# Designing a minibinder against a SnoaL-like protein

The target was a SnoaL-like domain-containing protein from Cutaneotrichosporon.

Target sequence: MSVPAHIQSFVDDFYAKSDARDKAAWVDCFTPDANLDLAGKVGKGSEGIGKVCDGVWEGLARRQHHVHGIYINPAVENDVVVLGSIDMDRKDGIEIRGVEWGGRMQLKDGKLADYKVWVLPPPAKSG

Starting binder sequence: SEEEEEQEELERRWRNYFEFKKEILFGDDDDDEDLREFIEEFAREIRALGFSDELVDYVRDRLR

In silico complex, binder last:
């Protein structure tokens, strides 16, 4: 199944807002009562999600997501898994590169009702 | 050598993973001792939701 255009556009826009660290725009991507779980950092609703955002973005000079794939749930409308990586530069000069993640998104009315992220270890070395 | 360069790169990727997991995303109050359970939770959840076996297997490969 190919990725519907509205899902592709939402995902691109969502991570662009996160990379720009535009808190108001990023929080607005969520429904008013949305649930966020960033690898155990939980927020509910616009206020709770904004607080998680404050904590996660603290101390960063730059962040950049790279989407590797978007996967559609054939059984549930607007249920999506995104796989990708992230680069980050900390304000103290530490550089973090190529950390892989997976996110599960449930969209409702063009906004994100549920978003849960897992951080993935590097693949095991073959051979 | 080529083997030394591959080993150094793998070590760098693991260091980046743990640095991100510990300091940026999980915080000091996270229990990160059970990486296997963390990844298995992801695999189980997406399987239960009905995502493809190929995606589930991709996630589970991280447990090797």
């Amino acid at each position: 199944m190919s990725v519907p255009a509205h899902i592709q556009s939402f995902v691109d826009d969502f991570y662009a807002k996160s990379d720009a660290r535009d808190k108001a725009a990023w929080v607005d991507c969520f429904t008013p009562d949305a649930n966020l779980d960033l690898a155990g950092k939980v927020g509910k609703g616009s206020e709770g999600i904004g607080k998680v955002c404050d904590g996660v973005w603290e101390g960063l000079a730059r962040r950049q997501h790279h989407v590797h794939g978007i996967y559609i749930n054939p059984a549930v409308e607007n249920d999506v898994v995104v796989l990708g990586s992230i680069d980050m530069d900390r304000k103290d000069g530490i550089e973090i590169r190529g950390v892989e993640w997976g996110g599960r998104m449930q969209l409702k009315d063009g906004k994100l009702a549920d978003y849960k992220v897992w951080v993935l270890p590097p693949p095991a070395k073959s051979g | 050598s080529e083997e030394e360069e591959e080993q150094e790169e793998l070590e760098r990727r693991w260091r980046n993973y743990f640095e991100f997991k510990k300091e940026i995303l999980f915080g000091d109050d996270d229990d990160d001792e059970d990486l296997r359970e963390f990844i298995e939770e992801f695999a189980r959840e997406i399987r239960a939701l009905g995502f493809s076996d190929e995606l589930v297997d991709y996630v589970r490969d991280r447990l090797r």

All structures and binding outcomes described here came from computation, and none was measured.

## Round 1: G50→A

Replacing the binder's loop residue G50 with alanine made the design rank worse than the start. Neither version could be placed reliably on the target, so no contact explained the cost of the added methyl group.

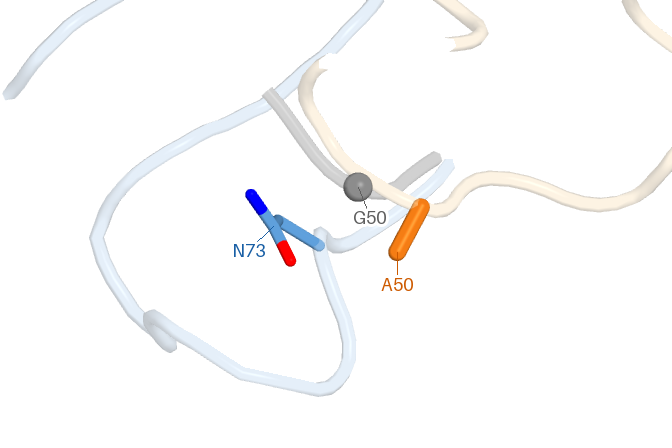
G50→A is shown with target N73, with the old residue in gray, the new in orange and the target in blue. In every panel, a dashed line is a polar contact in that particular model; the discussion ignores those that don't recur across predictions.

## Round 2: L49→Y

With L49→Y in binder helix 2, computed binding went up sharply. The leucine version had no dependable placement, whereas the tyrosine rested against A124 in a target loop. Its larger, partly polar side chain may have helped the binder settle there. This became the best design so far.

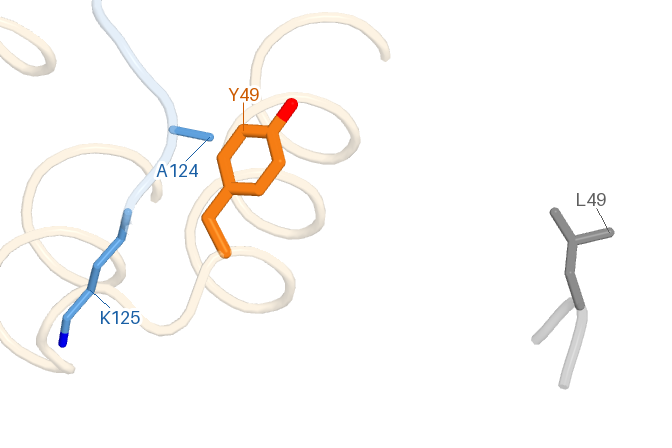
L49→Y is shown with target A124 and K125, with the old binder overlaid on the new pose.

## Round 3: I24→L and G50→L

The pair I24→L and G50→L was predicted to bind worse. In binder helix 1, L24 met target L38 and V56 just as isoleucine had, and binder K21 gained contact with target V119. In the loop, however, G50's backbone hydrogen bond to target K125 gave way to a faint touch from L50. That loss may have mattered, though the replacements were not tested separately.

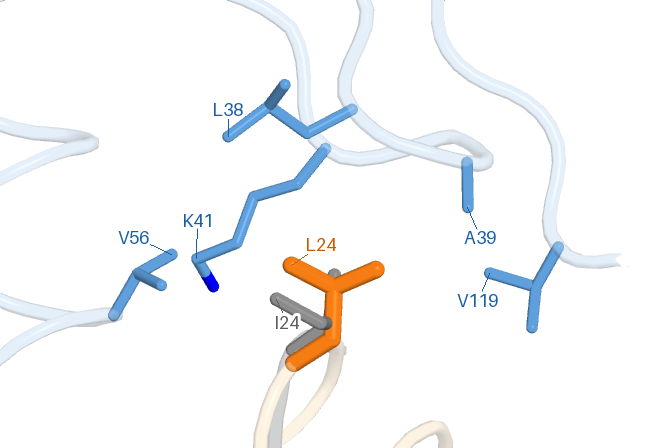
I24→L is shown among target L38, A39, K41, V56 and V119.

## Round 4: R13→K and G50→A

Computed binding went down with R13→K and G50→A. On binder helix 1, R13 had formed a salt bridge with target E100 and leaned against P122. Lysine kept only the proline contact, perhaps because it lacks arginine's reach and broad charged tip. A50 preserved the backbone bond to target K125. Elsewhere, binder I24 lost target V56, while binder K21 gained V119.

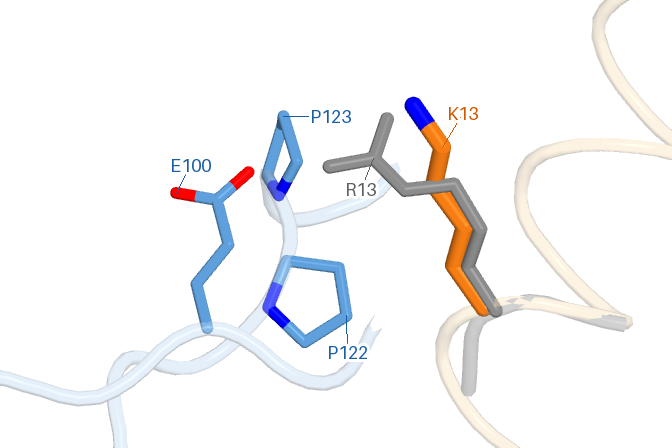
R13→K is shown beside target E100, P122 and P123.

## Round 5: R13→Y, R15→Q and K21→R

The helix 1 replacements R13→Y, R15→Q and K21→R ranked far worse, and the binder's position became uncertain. Neither R15 nor K21 had held a consistent contact, while R13 had engaged target E100 and P122. Since tyrosine cannot supply the charge for that salt bridge, position 13 was a plausible but unproven cause.

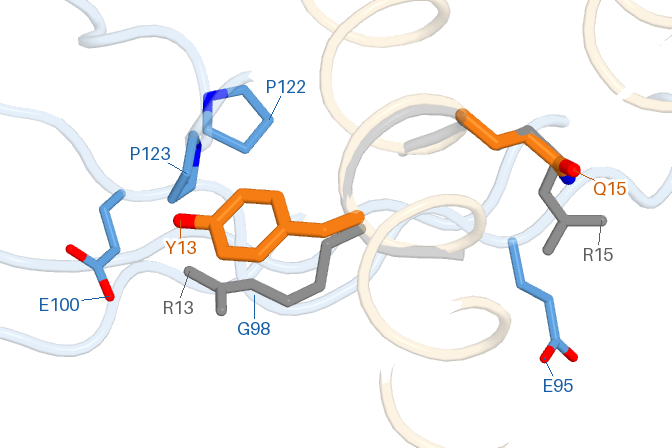
R13→Y and R15→Q are shown with target E95, G98, E100, P122 and P123.

## Round 6: E23→L

With E23→L in helix 1, the binder was predicted to bind far worse. Glutamate had lain against target L60 and M88, whereas leucine kept only M88. Binder W14 also gained contact with target P121. These small changes did not explain so large a drop, particularly since leucine usually suits nonpolar neighbors.

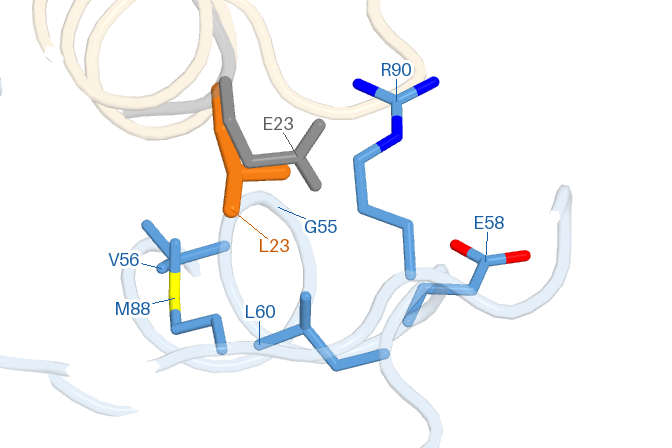
E23→L is shown among target G55, V56, E58, L60, M88 and R90.

## Round 7: L10→V and I24→V

Shortening two helix 1 side chains, through L10→V and I24→V, lowered computed binding. L10 had sat against target P123 and K125, which valine only grazed. V24 retained target L38 but lost V56. Binder W14 gained contact with target P121 and a hydrogen bond to the P122 backbone, and binder F51 reached A124. These gains apparently did not make up for the smaller side chains.

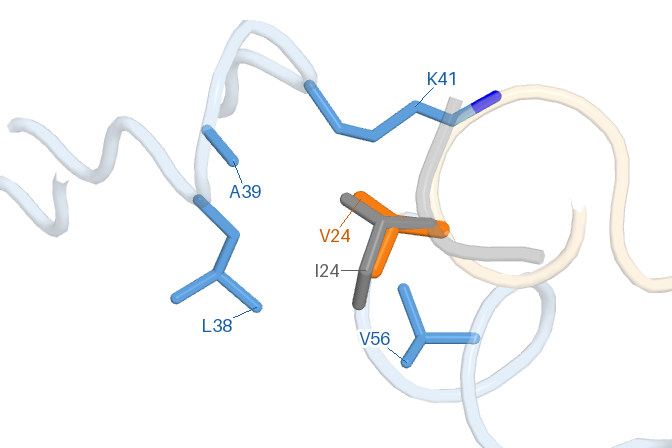
I24→V is shown with target L38, A39, K41 and V56.

## Round 8: F20→Y, Y49→Q and R62→Y

Together, F20→Y, Y49→Q and R62→Y ranked better. Y20 kept an aromatic ring on the hydrophobic strand surface formed by target I86, M88, V99 and V119. Q49 stayed against target A124 and added a hydrogen bond to the K125 backbone, an interaction well suited to an amide. In helix 3, Y62 brushed target R90 and I94, where arginine had made no lasting contact.

Elsewhere, binder K21 met target V119, binder I24 traded V56 for A39, and binder D30 formed a salt bridge with K41, while binder G50 lost its bond to K125. No single replacement could be credited, and all three passed into the new best design so far.

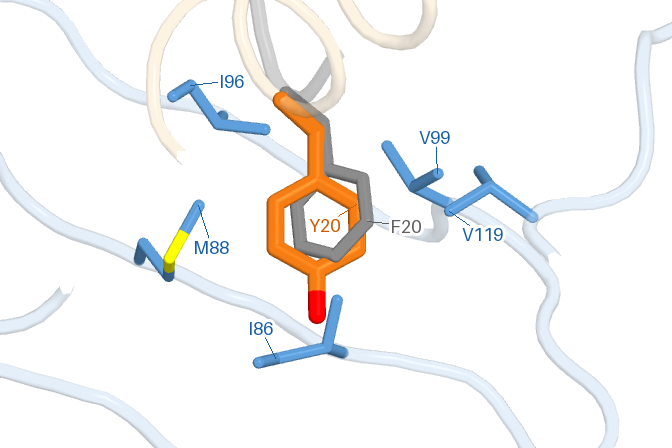
F20→Y is shown with target I86, M88, I96, V99 and V119.

## Round 9: K22→N

Computed binding fell steeply with K22→N in helix 1. Binder K22 had been close to target R90, so removing its positive charge might have relieved a repulsion. Instead, asparagine found no regular partner, the binder shifted, and its D30 lost the salt bridge to target K41. One possible reason was that asparagine supports a helix less well than lysine does.

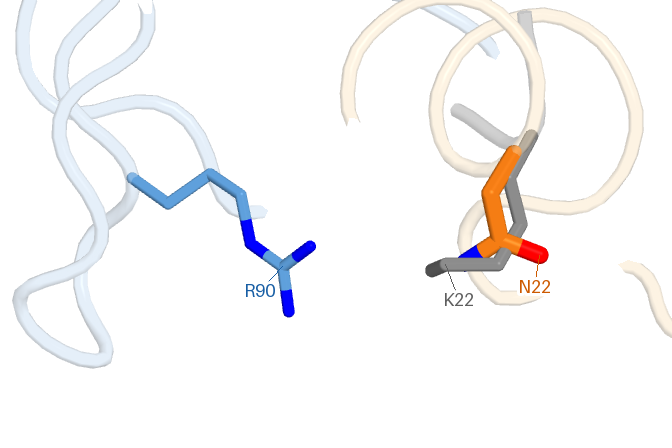
K22→N is shown near target R90.

## Round 10: E23→L

Made this time on the round 8 design, E23→L left computed binding about the same. Glutamate had only skimmed target G55, V56, G59, L60 and R90, while leucine nestled against the nonpolar V56, L60 and M88. Binder D28 also gained a backbone-to-backbone hydrogen bond with target G55.

In exchange, binder K21 and I24 lost target V119 and A39 respectively, and binder L25 lost its backbone hydrogen bond to K41. Gains and losses may have cancelled, and the variant was not kept. The contrast with round 6 showed how strongly a replacement can depend on the surrounding sequence.

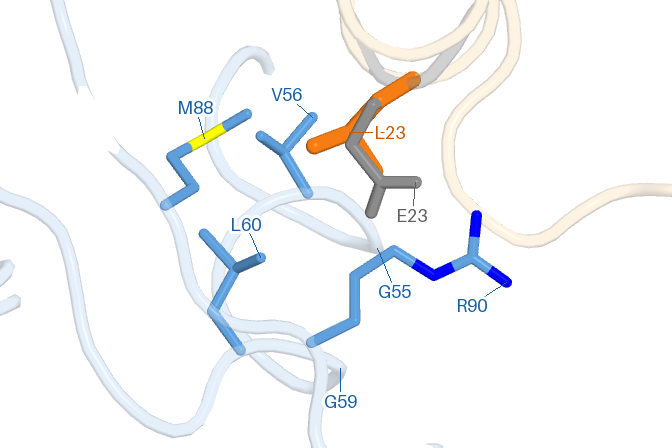
E23→L is shown among target G55, V56, G59, L60, M88 and R90.

## Round 11: K22→P and Q49→V

The design with K22→P and Q49→V ranked far worse and had no reliable docking position. Proline removed the like charge near target R90, but it lacks a backbone NH and may have distorted helix 1. Valine has no polar group and replaced a glutamine that had touched target A124 and bonded to the K125 backbone. Either change could have done the damage.

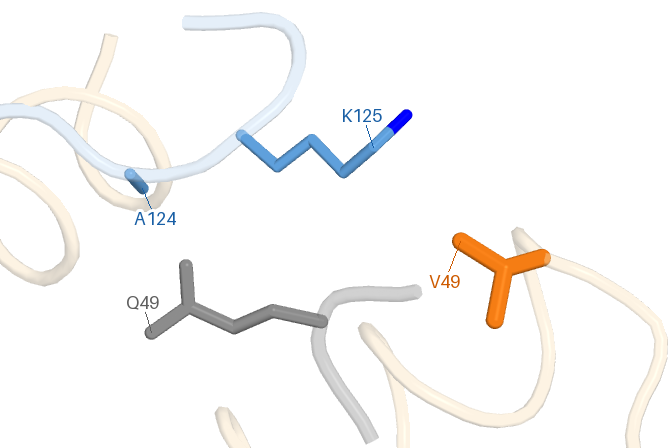
Q49→V is shown with target A124 and K125, with the variant overlaid on the earlier pose.

## Round 12: W14→R, Y20→H and D28→K

After W14→R, Y20→H and D28→K, computed binding dropped greatly and no clear arrangement emerged. W14 had covered target P122 and P123 and hydrogen-bonded to the P123 backbone. Y20 had occupied the hydrophobic strand patch, and loop residue D28 had touched target G55 and formed a salt bridge with K41. Making two aromatic positions more polar while reversing a complementary charge probably removed too much at once.

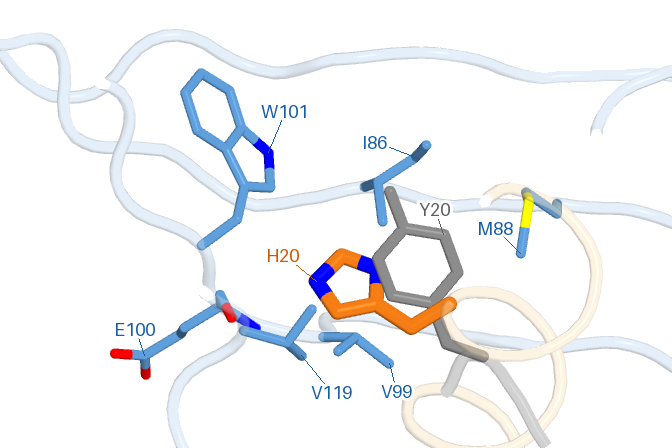
Y20→H is shown with target I86, M88, V99, E100, W101 and V119, with the variant superimposed on the earlier pose.

## Round 13: N16→K, Y17→R and E23→R

A binder carrying N16→K, Y17→R and E23→R was predicted to bind far worse, and its placement was unresolved. N16 had contacted target I96 and hydrogen-bonded to the R97 backbone, Y17 had spread across target V119 through P122, and E23 had made only light contacts. Long, positive side chains probably fitted poorly on this largely nonpolar surface, which also carried R90 and R97.

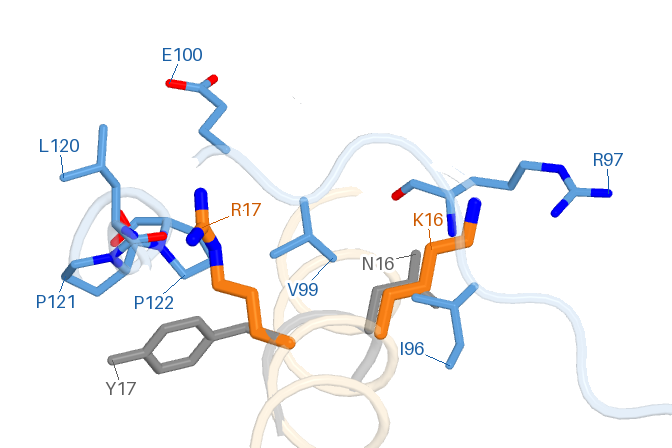
Y17→R and N16→K are overlaid on the earlier pose, with target I96, R97, V99, E100 and L120 through P122.

## Round 14: D30→E and Y58→F

The ranking hardly moved with D30→E and Y58→F, and neither was carried forward. The longer acid in the binder loop lost the salt bridge to target K41, and phenylalanine in helix 3 lost a marginal touch on target I94. This suggested that neither contact was essential.

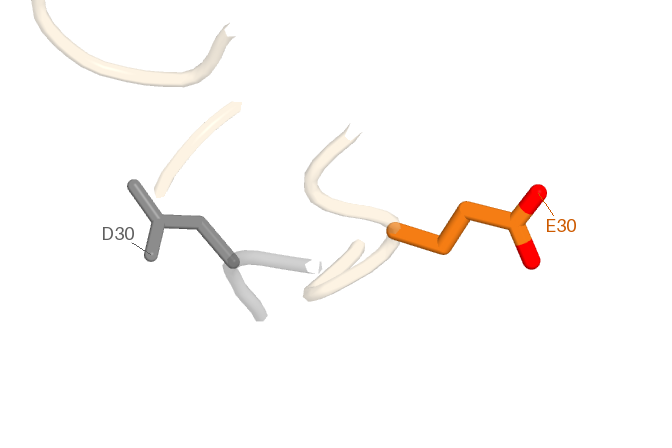
D30→E is shown with the old binder overlaid on the new pose and no target residue near enough to draw.

## Round 15: R15→K

R15→K ranked about level with the best design so far and was not adopted. Neither side chain at this helix 1 position engaged the target consistently, so exchanging one positive residue for another probably left the interface undisturbed.

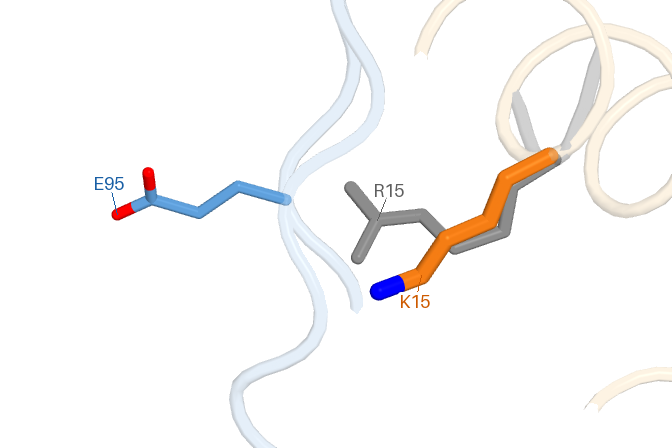
R15→K is shown with target E95.

## Round 16: E19→V, D30→W and F51→Y

Combining E19→V, D30→W and F51→Y sent computed binding far down and left the binder without a well-defined position. On helix 1, E19 had formed a salt bridge with target R90 and rested on I96. In the loops, D30 had paired with target K41, and F51 had lain against K125. Because round 14 had tolerated losing the D30 bridge, likelier causes were the missing E19 charge, the bulky tryptophan or the new hydroxyl at position 51.

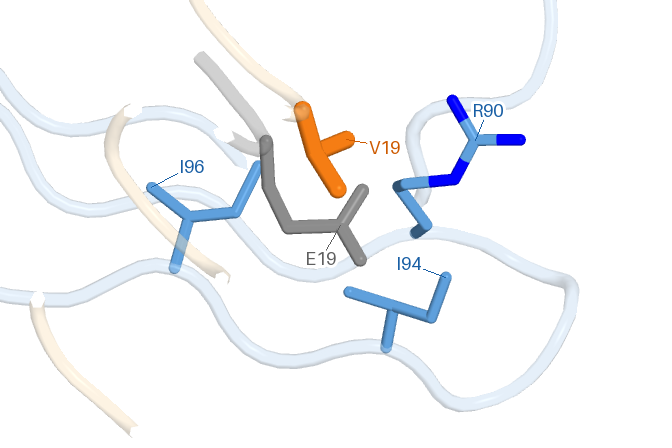
E19→V is shown beside target R90, I94 and I96.

## Round 17: E23→L and E40→R

With E23→L and E40→R, the design was predicted to bind better. As in round 10, leucine replaced glutamate's glancing contacts with close packing against target V56, L60 and M88, and binder D28 gained its backbone bond to G55. Binder K22 no longer sat near target R90, although binder I24 lost L38 and binder L25 lost its bond to K41.

Since E23→L alone had been neutral on the same design, E40→R appeared to tip the balance. Yet neither residue at position 40, in helix 2, held a target contact, so any effect was presumably indirect. Both replacements entered the best design so far.

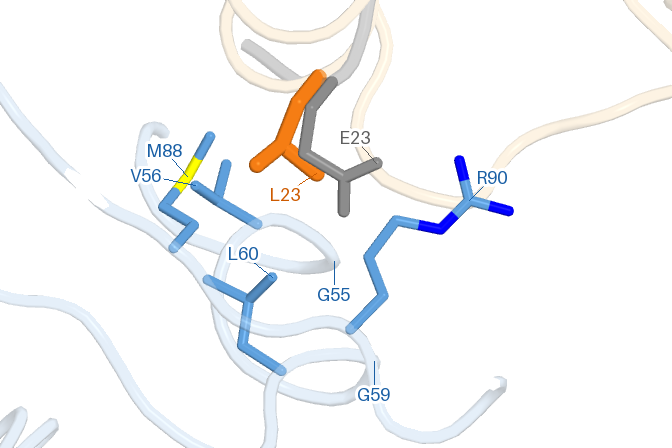
E23→L is shown with target G55, V56, G59, L60, M88 and R90.

## Round 18: L25→V

The helix 1 replacement L25→V ranked worse. Leucine had lightly touched target L38, A39 and K41, and valine reached only the last two. Contacts from binder K21 to target V119 and from binder D28 to G55 were lost, as was a hydrogen bond from binder Y62 to R90. Binder K22 again approached that arginine, while binder E19 and I24 gained target I94 and L38 respectively. Valine, which branches close to the backbone, may have altered how the helix sat.

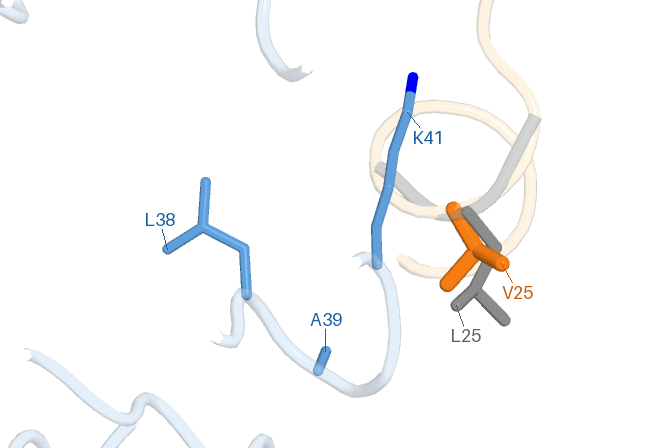
L25→V is shown beside target L38, A39 and K41.

## Round 19: K21→M and L25→D

Computed binding went down markedly with K21→M and L25→D, and the binder could no longer be positioned with confidence. K21 had lain against target V119, and L25 had bordered L38, A39 and K41. Aspartate is a poor helix former and may have been unwelcome beside the nonpolar residues, though its effect could not be separated from that of methionine.

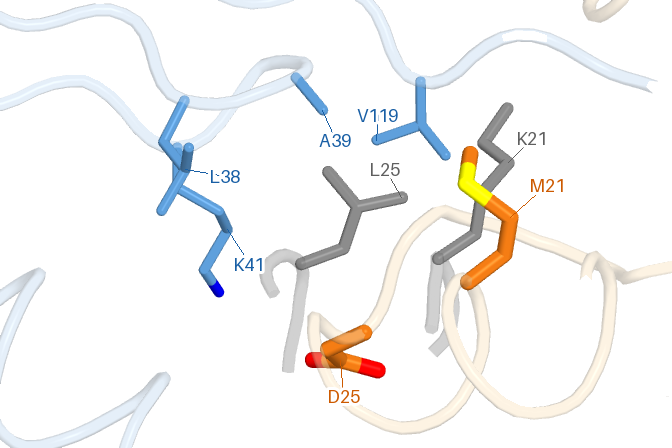
L25→D and K21→M are superimposed on the earlier pose, with target L38, A39, K41 and V119.

## The final design and what the target favors

The best design overall came from round 17 and differed from the start by F20→Y, E23→L, E40→R, L49→Q and R62→Y. It ranked far better than the start and had a confidently predicted interface.

Final binder sequence: SEEEEEQEELERRWRNYFEYKKLILFGDDDDDEDLREFIREFAREIRAQGFSDELVDYVRDYLR

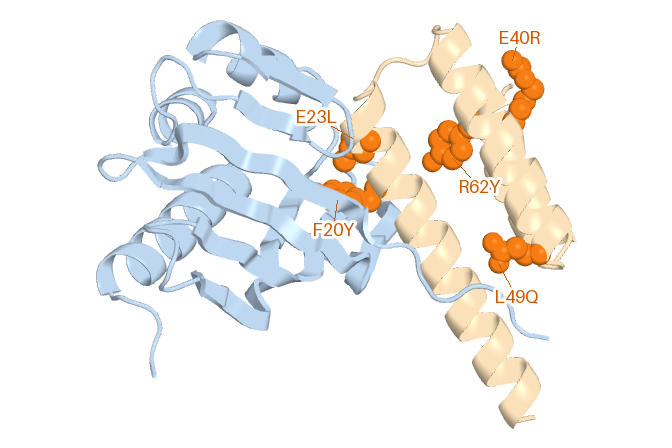
The final complex is shown with the target in pale blue, the binder in pale orange and the side chains changed from the start as orange spheres.

The predictions favored an interface carried mainly by large nonpolar and aromatic side chains on binder helix 1. L10, W14 and Y17 covered the target's proline-rich stretch from V119 to P123, while Y20 lay on target I86, M88, V99 and V119. Binder K21 and I24 added contacts with target V119 and A39. Binder L23 fitted against target V56, L60 and M88, but accompanied an improvement only alongside R40.

Around this core, the favored design paired binder R13 with target E100 and binder E19 with target R90. Binder W14, N16, D28 and Q49 hydrogen-bonded to the target backbone, while binder F51 lay against K125 and binder Y62 bonded to R90.

The predictions tolerated conservative changes at binder positions 15, 30 and 58. They disfavored replacing G50, exchanging K22 for a poor helix former, and shortening L25. On the less direct evidence of combined replacements, they also disfavored shrinking L10 and I24, giving up R13 or E19, and putting charged or more polar residues in place of W14, Y17 and Y20.